Researcher: A lone tryptophan sits among the helices of this site on the PRD domain of CsiE, a stationary phase-inducible protein from Escherichia coli.

The target is: ARNFYDDTNLQALVNLCSRRLQKRFESRDIHFLCLYLQYCLLQHHAGITPQFNPLQRRWAESCLEFQVAQEIGRHWQRRALQPVPPDEPLFMALLFSMLRVPDPLR

The starting minibinder is: PSEKDKEEYRERIVKLKPEHVEVNAEYEDTKDEIIELDRKIKALERDGNGDQALIEKYKKQYKEKMQRIFYLVNRSNEIALIIEAKEEAIAQ

The two are predicted to dock like this:
């Protein structure tokens, strides 16, 4: 059976995120995002989940990052046969919004 | 909002901006630490004779750093949204 968390599969999902969000992330942040996805999806946040206030929830639910995070969550749930915590896509959306793109030289 | 309200918002923004810089800086440092910890753990595991106690020590640090990332990302977003809302209110 295929392992959703294979490094190749994770990098393919990160590259899809880059295209869907129209952002070219630095390779360091691509590497980190793969580690985060592996950790978060396998470890279920290790029992610590940040609380999201209503302003954060409204922002996240309206953004493209959240749509991409939900797709990742659905792929995870189908492949791992385990539920994804309800706030995981919210946190992934916040993380995607913080990943750096390189500053272009002027 | 009143002019008194707008001045209060400006004071809040002045205090939040340095915190946002500090939070973002720690977030960047913590990412680097996580990447390095992952490399160390994988190198020890590939060795086949790797020190298991050291591997477990690094895995604990990795988990703690990931949990710190959760906080930093959440706080950074919270600060950004507060500043945006206050700036919009001032512009009214």
């Amino acid at each position: 059976a295929r392992n959703f968390y294979d490094d190749t599969n994770l990098q393919a999902l990160v590259n899809l995120c880059s295209r869907r969000l129209q952002k070219r992330f630095e390779s360091r942040d691509i590497h980190f995002l793969c580690l985060y996805l592996q950790y978060c999806l396998l470890q279920h946040h290790a029992g610590i989940t940040p609380q999201f206030n209503p302003l954060q929830r409204r922002w996240a639910e309206s953004c493209l990052e959240f749509q991409v995070a939900q797709e990742i969550g659905r792929h995870w749930q189908r492949r791992a046969l385990q539920p994804v915590p309800p706030d995981e896509p919210l946190f992934m959306a916040l993380l995607f919004s913080m990943l750096r793109v390189p500053d272009p030289l002027r | 909002p009143s002019e008194k309200d707008k001045e209060e918002y400006r004071e809040r923004i002045v205090k939040l901006k340095p915190e946002h810089v500090e939070v973002n800086a720690e977030y960047e440092d913590t990412k680097d630490e996580i990447i390095e910890l992952d490399r160390k753990i994988k190198a020890l595991e590939r060795d086949g004779n790797g020190d298991q106690a050291l591997i477990e020590k690094y895995k604990k640090q990795y988990k703690e750093k990931m949990q710190r990332i959760f906080y930093l990302v959440n706080r950074s977003n919270e600060i950004a949204l507060i500043i945006e809302a206050k700036e919009e209110a001032i512009a009214q």

How do they meet?

Modeller: Binder helix 1 lies against target Arg28 and Phe32, while helix 2 runs from target Tyr39 past Phe91 to Gln56 and that tryptophan, Trp59. All structures and outcomes here are computed, not measured, and may be mistaken.

Researcher: What does the first step, K31W, K63V and M66L in the binder, do?

Modeller: It brings a large predicted loss. Binder Trp31 reaches target Leu35 and Tyr36 but gives up the salt bridge to Asp29, while binder Leu66 loses target Phe32 and Leu35.

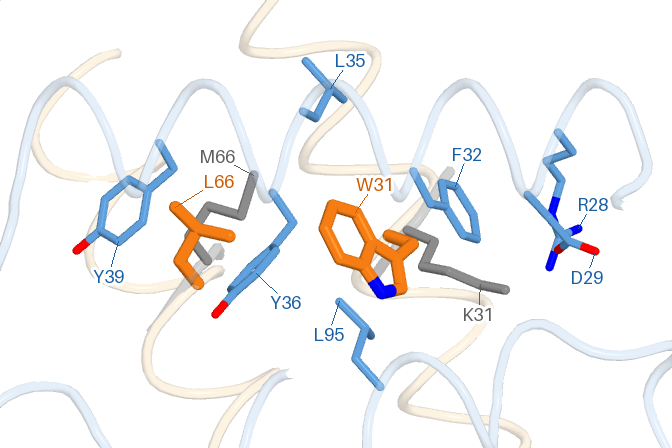
K31W and M66L near target Asp29 and Phe32, with old side chains gray, new ones orange and target residues blue. Here and below, any dashes link polar atoms that lie close in one sampled model; the text counts only contacts that most of the models share.

Researcher: And K31M, Q67N and F70Y?

Modeller: Predicted affinity rises, and this becomes the best design so far. The hydroxyl of binder Tyr70 hydrogen-bonds to target Glu88. Binder Met31 forfeits the salt bridge but rests against target Arg28 without lysine's charge repulsion. Either change could help, though neither is isolated.

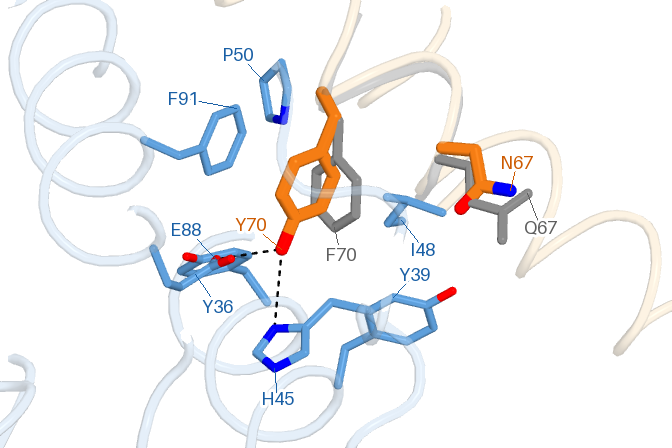
F70Y and Q67N near target Ile48, Glu88 and Phe91.

Researcher: From there, what about M31K, M66F and Y70I?

Modeller: The design ranks about the same. Isoleucine cannot bond to target Glu88, but lysine regains target Asp29 and phenylalanine adds target Tyr36, so the effects may cancel.

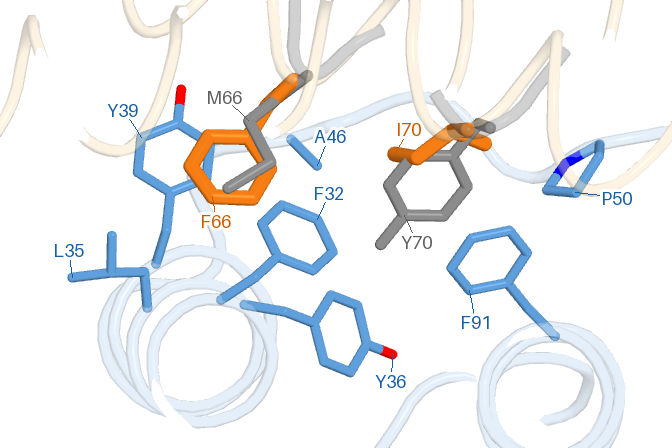
Y70I and M66F with target Tyr36, Pro50 and Phe91.

Researcher: How do I35L, V73W and N77V fare?

Modeller: They are predicted to destabilize the complex greatly. Binder Val73 nestles among target Phe91, Leu94, Leu95 and Met98, where tryptophan probably cannot fit, and the binder shifts. Binder Val77 also lacks asparagine's hydrogen bond to target Gln56.

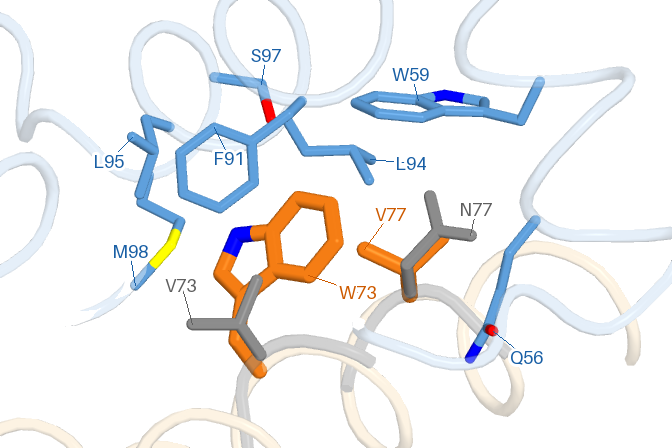
V73W and N77V near target Gln56, Trp59 and Leu94.

Researcher: What about K42V, N77L and E78L?

Modeller: Predicted affinity falls. Binder Leu77 reaches target Trp59, but the leucines give up hydrogen bonds to target Gln56 and Asn53, and binder Val42 loses target Phe4. Nonpolar contact seems a poor trade at this polar patch.

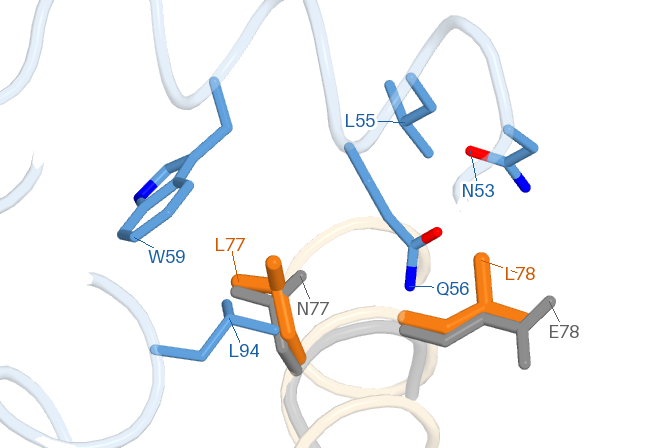
N77L and E78L beside target Asn53, Gln56 and Trp59.

Researcher: And Y27R, M31K and N67Q?

Modeller: That design ranks worse. Binder Arg27 only grazes target Met98, where the tyrosine rested. Binder Lys31 recovers its salt bridge but again puts positive charge near target Arg28, a plausible cost.

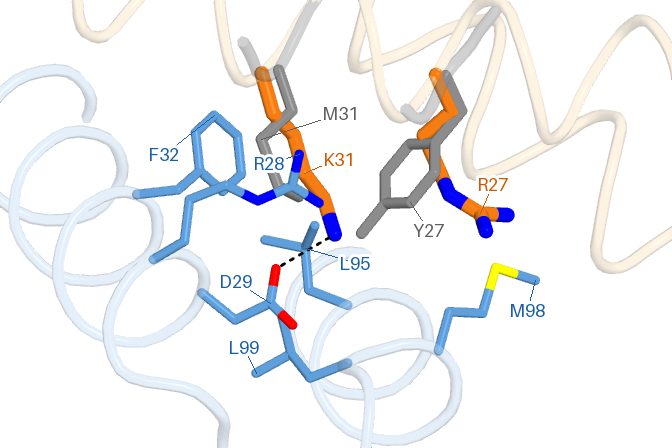
M31K and Y27R near target Arg28, Asp29 and Met98.

Researcher: What follows from M66Y, N77V and L81M?

Modeller: A large predicted loss. Binder Tyr66 gains a hydrogen bond to the backbone of target Tyr36, but binder positions 77 and 81 both let go of target Gln56, which may matter more.

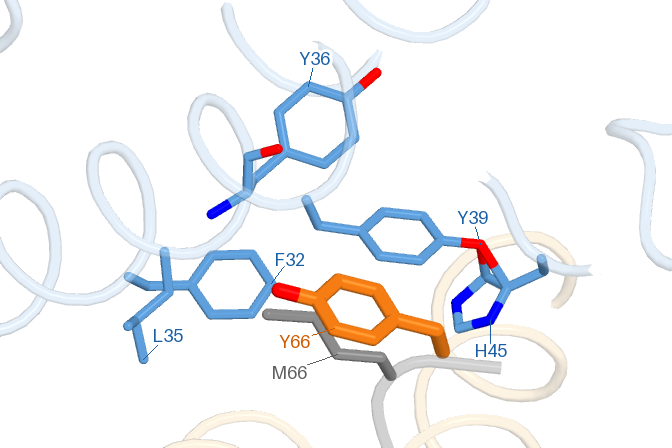
M66Y among target Phe32, Tyr36, Tyr39 and His45.

Researcher: Suppose the step is N67V, N77L and L81V.

Modeller: The design is far less likely to bind, by the model. Binder position 77 again loses its hydrogen bond. Binder Val81, shorter than leucine, keeps target Trp59 but misses Leu55 and Gln56, and binder Val67 leaves target Ile48.

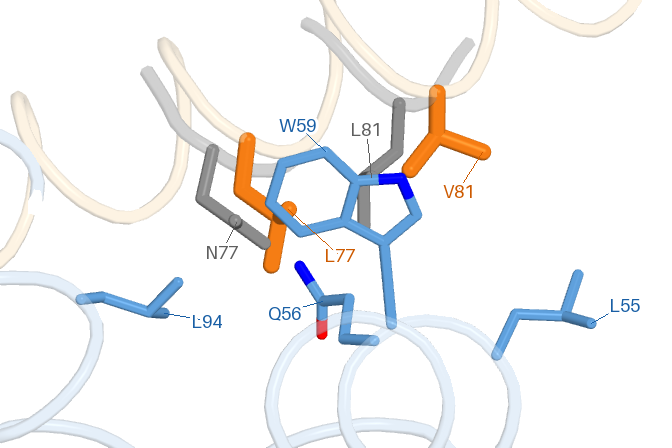
N77L and L81V with target Leu55, Gln56 and Trp59.

Researcher: What about K63R, Y70I and S76Y?

Modeller: Predicted affinity holds about level. The bond to target Glu88 goes, while binder Arg63 forms one to target Gln43, perhaps compensating. Binder Tyr76 touches target Met98, as serine did.

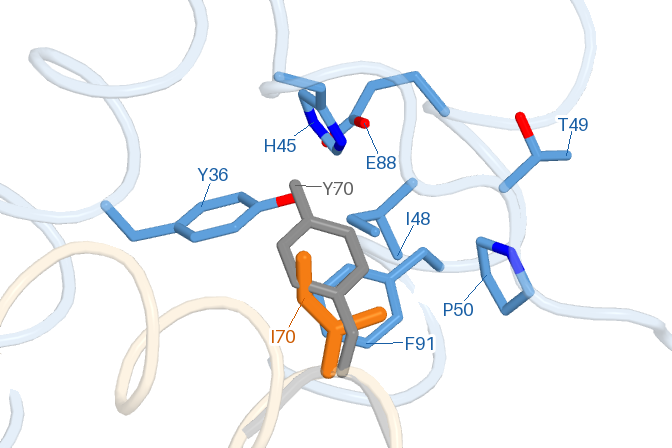
Y70I near target Ile48, Pro50, Glu88 and Phe91.

Researcher: And Y27E, Y70L and S76W?

Modeller: These are predicted to destabilize the complex. Binder Leu70 has the same partners as the isoleucine just tolerated, so the cost may lie in the charge of binder Glu27 or the bulk of binder Trp76, both against nonpolar target Met98.

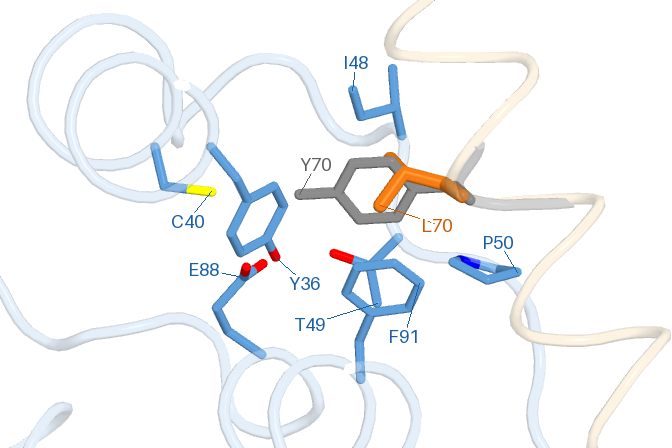
Y70L beside target Ile48, Pro50 and Phe91.

Researcher: How about M66F, N67A and N77H?

Modeller: The ranking hardly moves. Binder Phe66 keeps methionine's partners and adds target Tyr36, and binder Ala67 still meets target Ile48. Binder His77 reaches target Trp59 while preserving the bond to Gln56, which may be why it is tolerated.

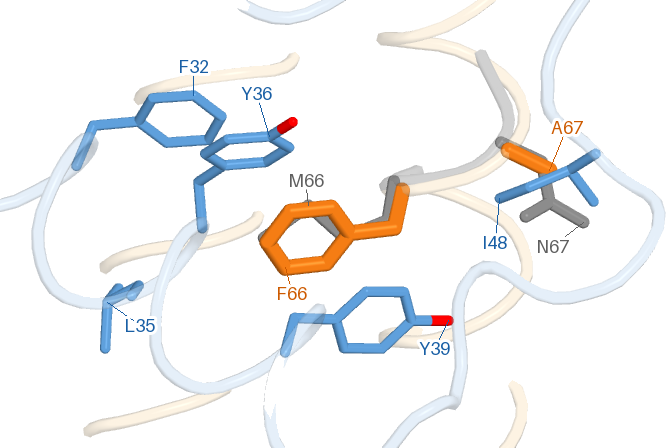
M66F and N67A with target Phe32, Tyr36 and Ile48.

Researcher: What if M66F comes with K63F and N67V?

Modeller: There is no clear predicted gain or loss. Binder Phe63 lies against target Tyr39 and Gln43, but binder Tyr62 loses that same tyrosine, so contact may simply be redistributed.

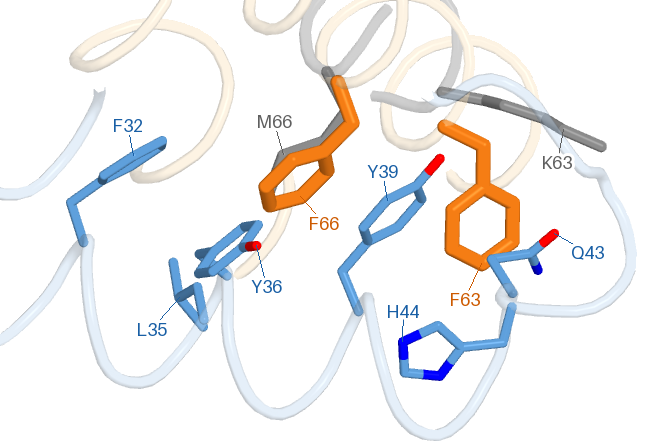
M66F and K63F near target Tyr36, Tyr39 and Gln43.

Researcher: And P18A, Y27F and N77H?

Modeller: Binding is about as likely, by the model. Binder His77 again holds target Gln56, and binder position 18 makes no lasting contact. Binder Phe27 spreads onto target Leu95 and Leu99 without evident net benefit.

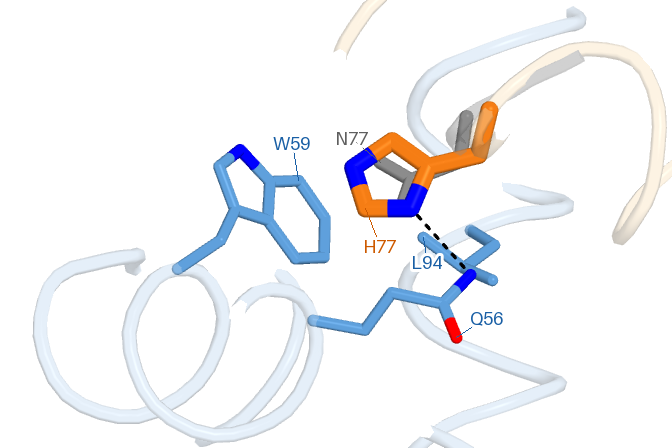
N77H beside target Gln56, Trp59 and Leu94.

Researcher: What do Y62L, K63W and N77F do?

Modeller: Predicted affinity falls. The new rings touch more of the target, but phenylalanine cannot hydrogen-bond to target Gln56, and binder Tyr70 loses packing against target Tyr36 and Glu88. Wider contact apparently does not repay that.

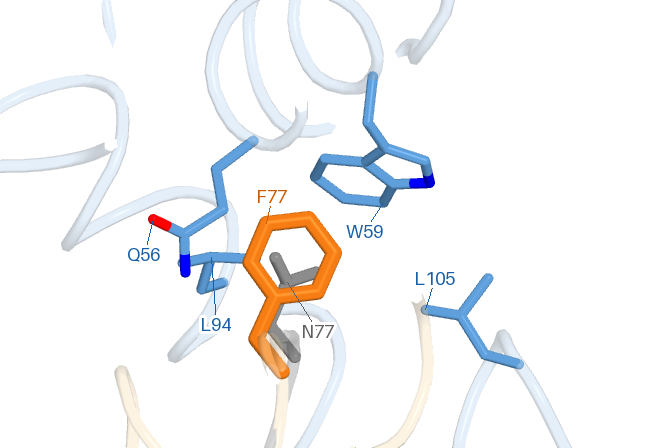
N77F with target Gln56, Trp59, Leu94 and Leu105.

Researcher: How about E28W, D38F and V73I?

Modeller: This step ranks worse. Replacing binder Glu28 removes salt bridges to target Arg28 and Arg100. Binder Ile73 loses target Phe91, hinting that even slightly more bulk fits poorly there.

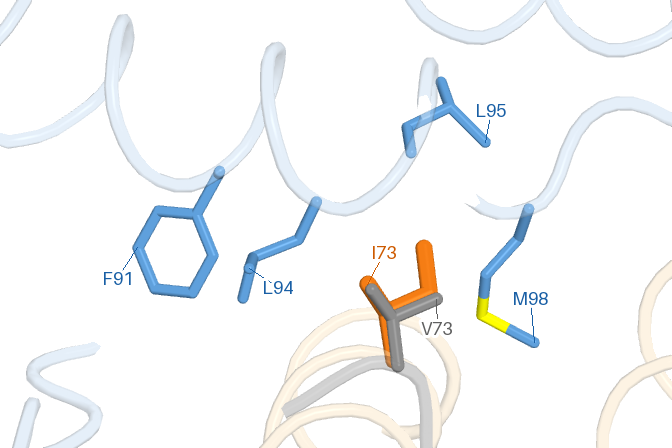
V73I among target Phe91, Leu94, Leu95 and Met98.

Researcher: And E11K, Y27R and N77Q?

Modeller: They give a slight predicted gain, so all three carry forward. Binder Gln77 keeps the bond to target Gln56, and its longer chain reaches Met98. That seems the likeliest benefit, since binder Arg27 only brushes that methionine and binder Lys11 has no steady target partner.

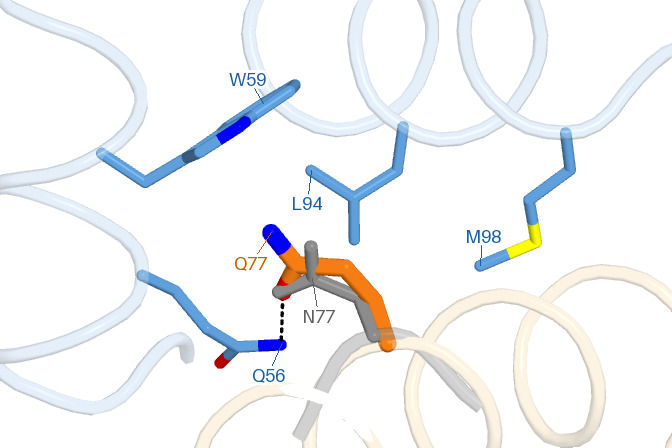
N77Q near target Gln56, Leu94 and Met98.

Researcher: What about E22A, I34V and Q77N?

Modeller: It probably ranks worse than the best design so far. The shorter asparagine loses target Met98, which fits the previous step, though the substitution is not isolated. Binder Val34 still touches target Phe32.

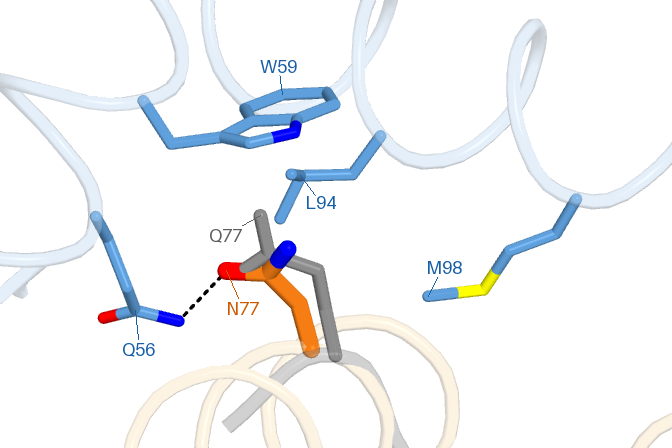
Q77N beside target Gln56, Leu94 and Met98.

Researcher: And K15L, E78Q and I82E?

Modeller: They are predicted to stabilize the complex, and are kept. Binder Gln78 hydrogen-bonds to target Gln56, which glutamate only skimmed; an amide can both donate and accept, which may suit this partner. Binder Glu82 just grazes target Leu55 and binder Leu15 makes no steady contact, though either could contribute.

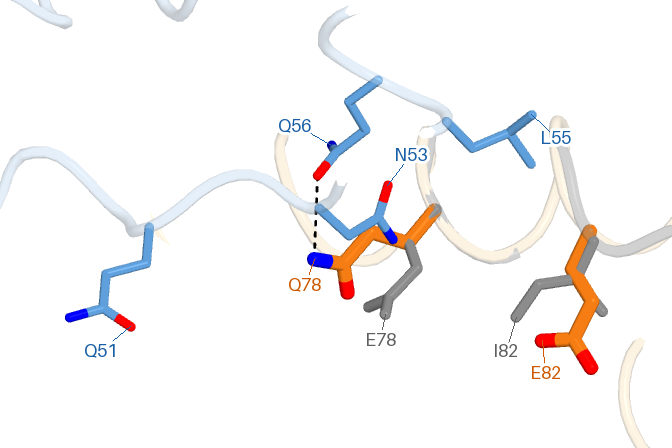
E78Q and I82E near target Asn53, Leu55 and Gln56.

Researcher: Which design is best overall?

Modeller: That one, which ranks far better than the start. It carries E11K, K15L, Y27R, K31M, Q67N, F70Y, N77Q, E78Q and I82E.

Its sequence is: PSEKDKEEYRKRIVLLKPEHVEVNAEREDTMDEIIELDRKIKALERDGNGDQALIEKYKKQYKEKMNRIYYLVNRSQQIALEIEAKEEAIAQ

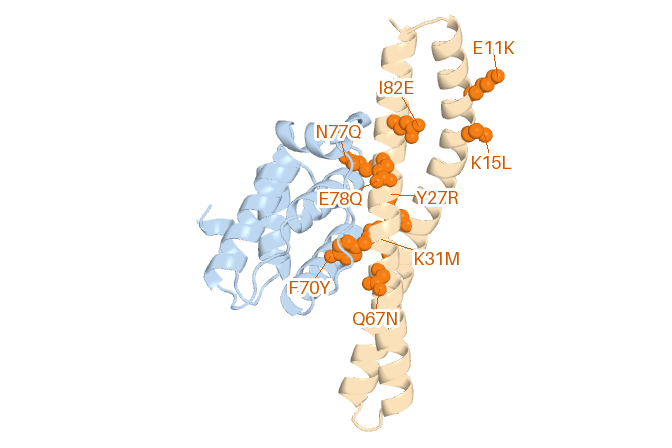
The final complex, target pale blue and binder pale orange, with side chains that differ from the start as orange spheres.

Researcher: So what does this target want from a binder?

Modeller: Substitutions come in groups, so each preference is an inference. The predictions favor hydrogen-bonding side chains around target Gln56: glutamine at binder positions 77 and 78, with asparagine or histidine tolerated at 77. Every design with valine, leucine or phenylalanine at 77 ranks worse.

For the nonpolar surface, they favor a compact binder Val73, Leu81 and methionine or phenylalanine at 66. Binder Tyr70 suits target Glu88, though isoleucine is tolerated there alongside other changes. Near target Arg28, they favor an acidic binder Glu28 and a neutral Met31. They disfavor extra bulk at binder position 73, and trading the polar contacts at 28 and 77 for hydrophobic ones.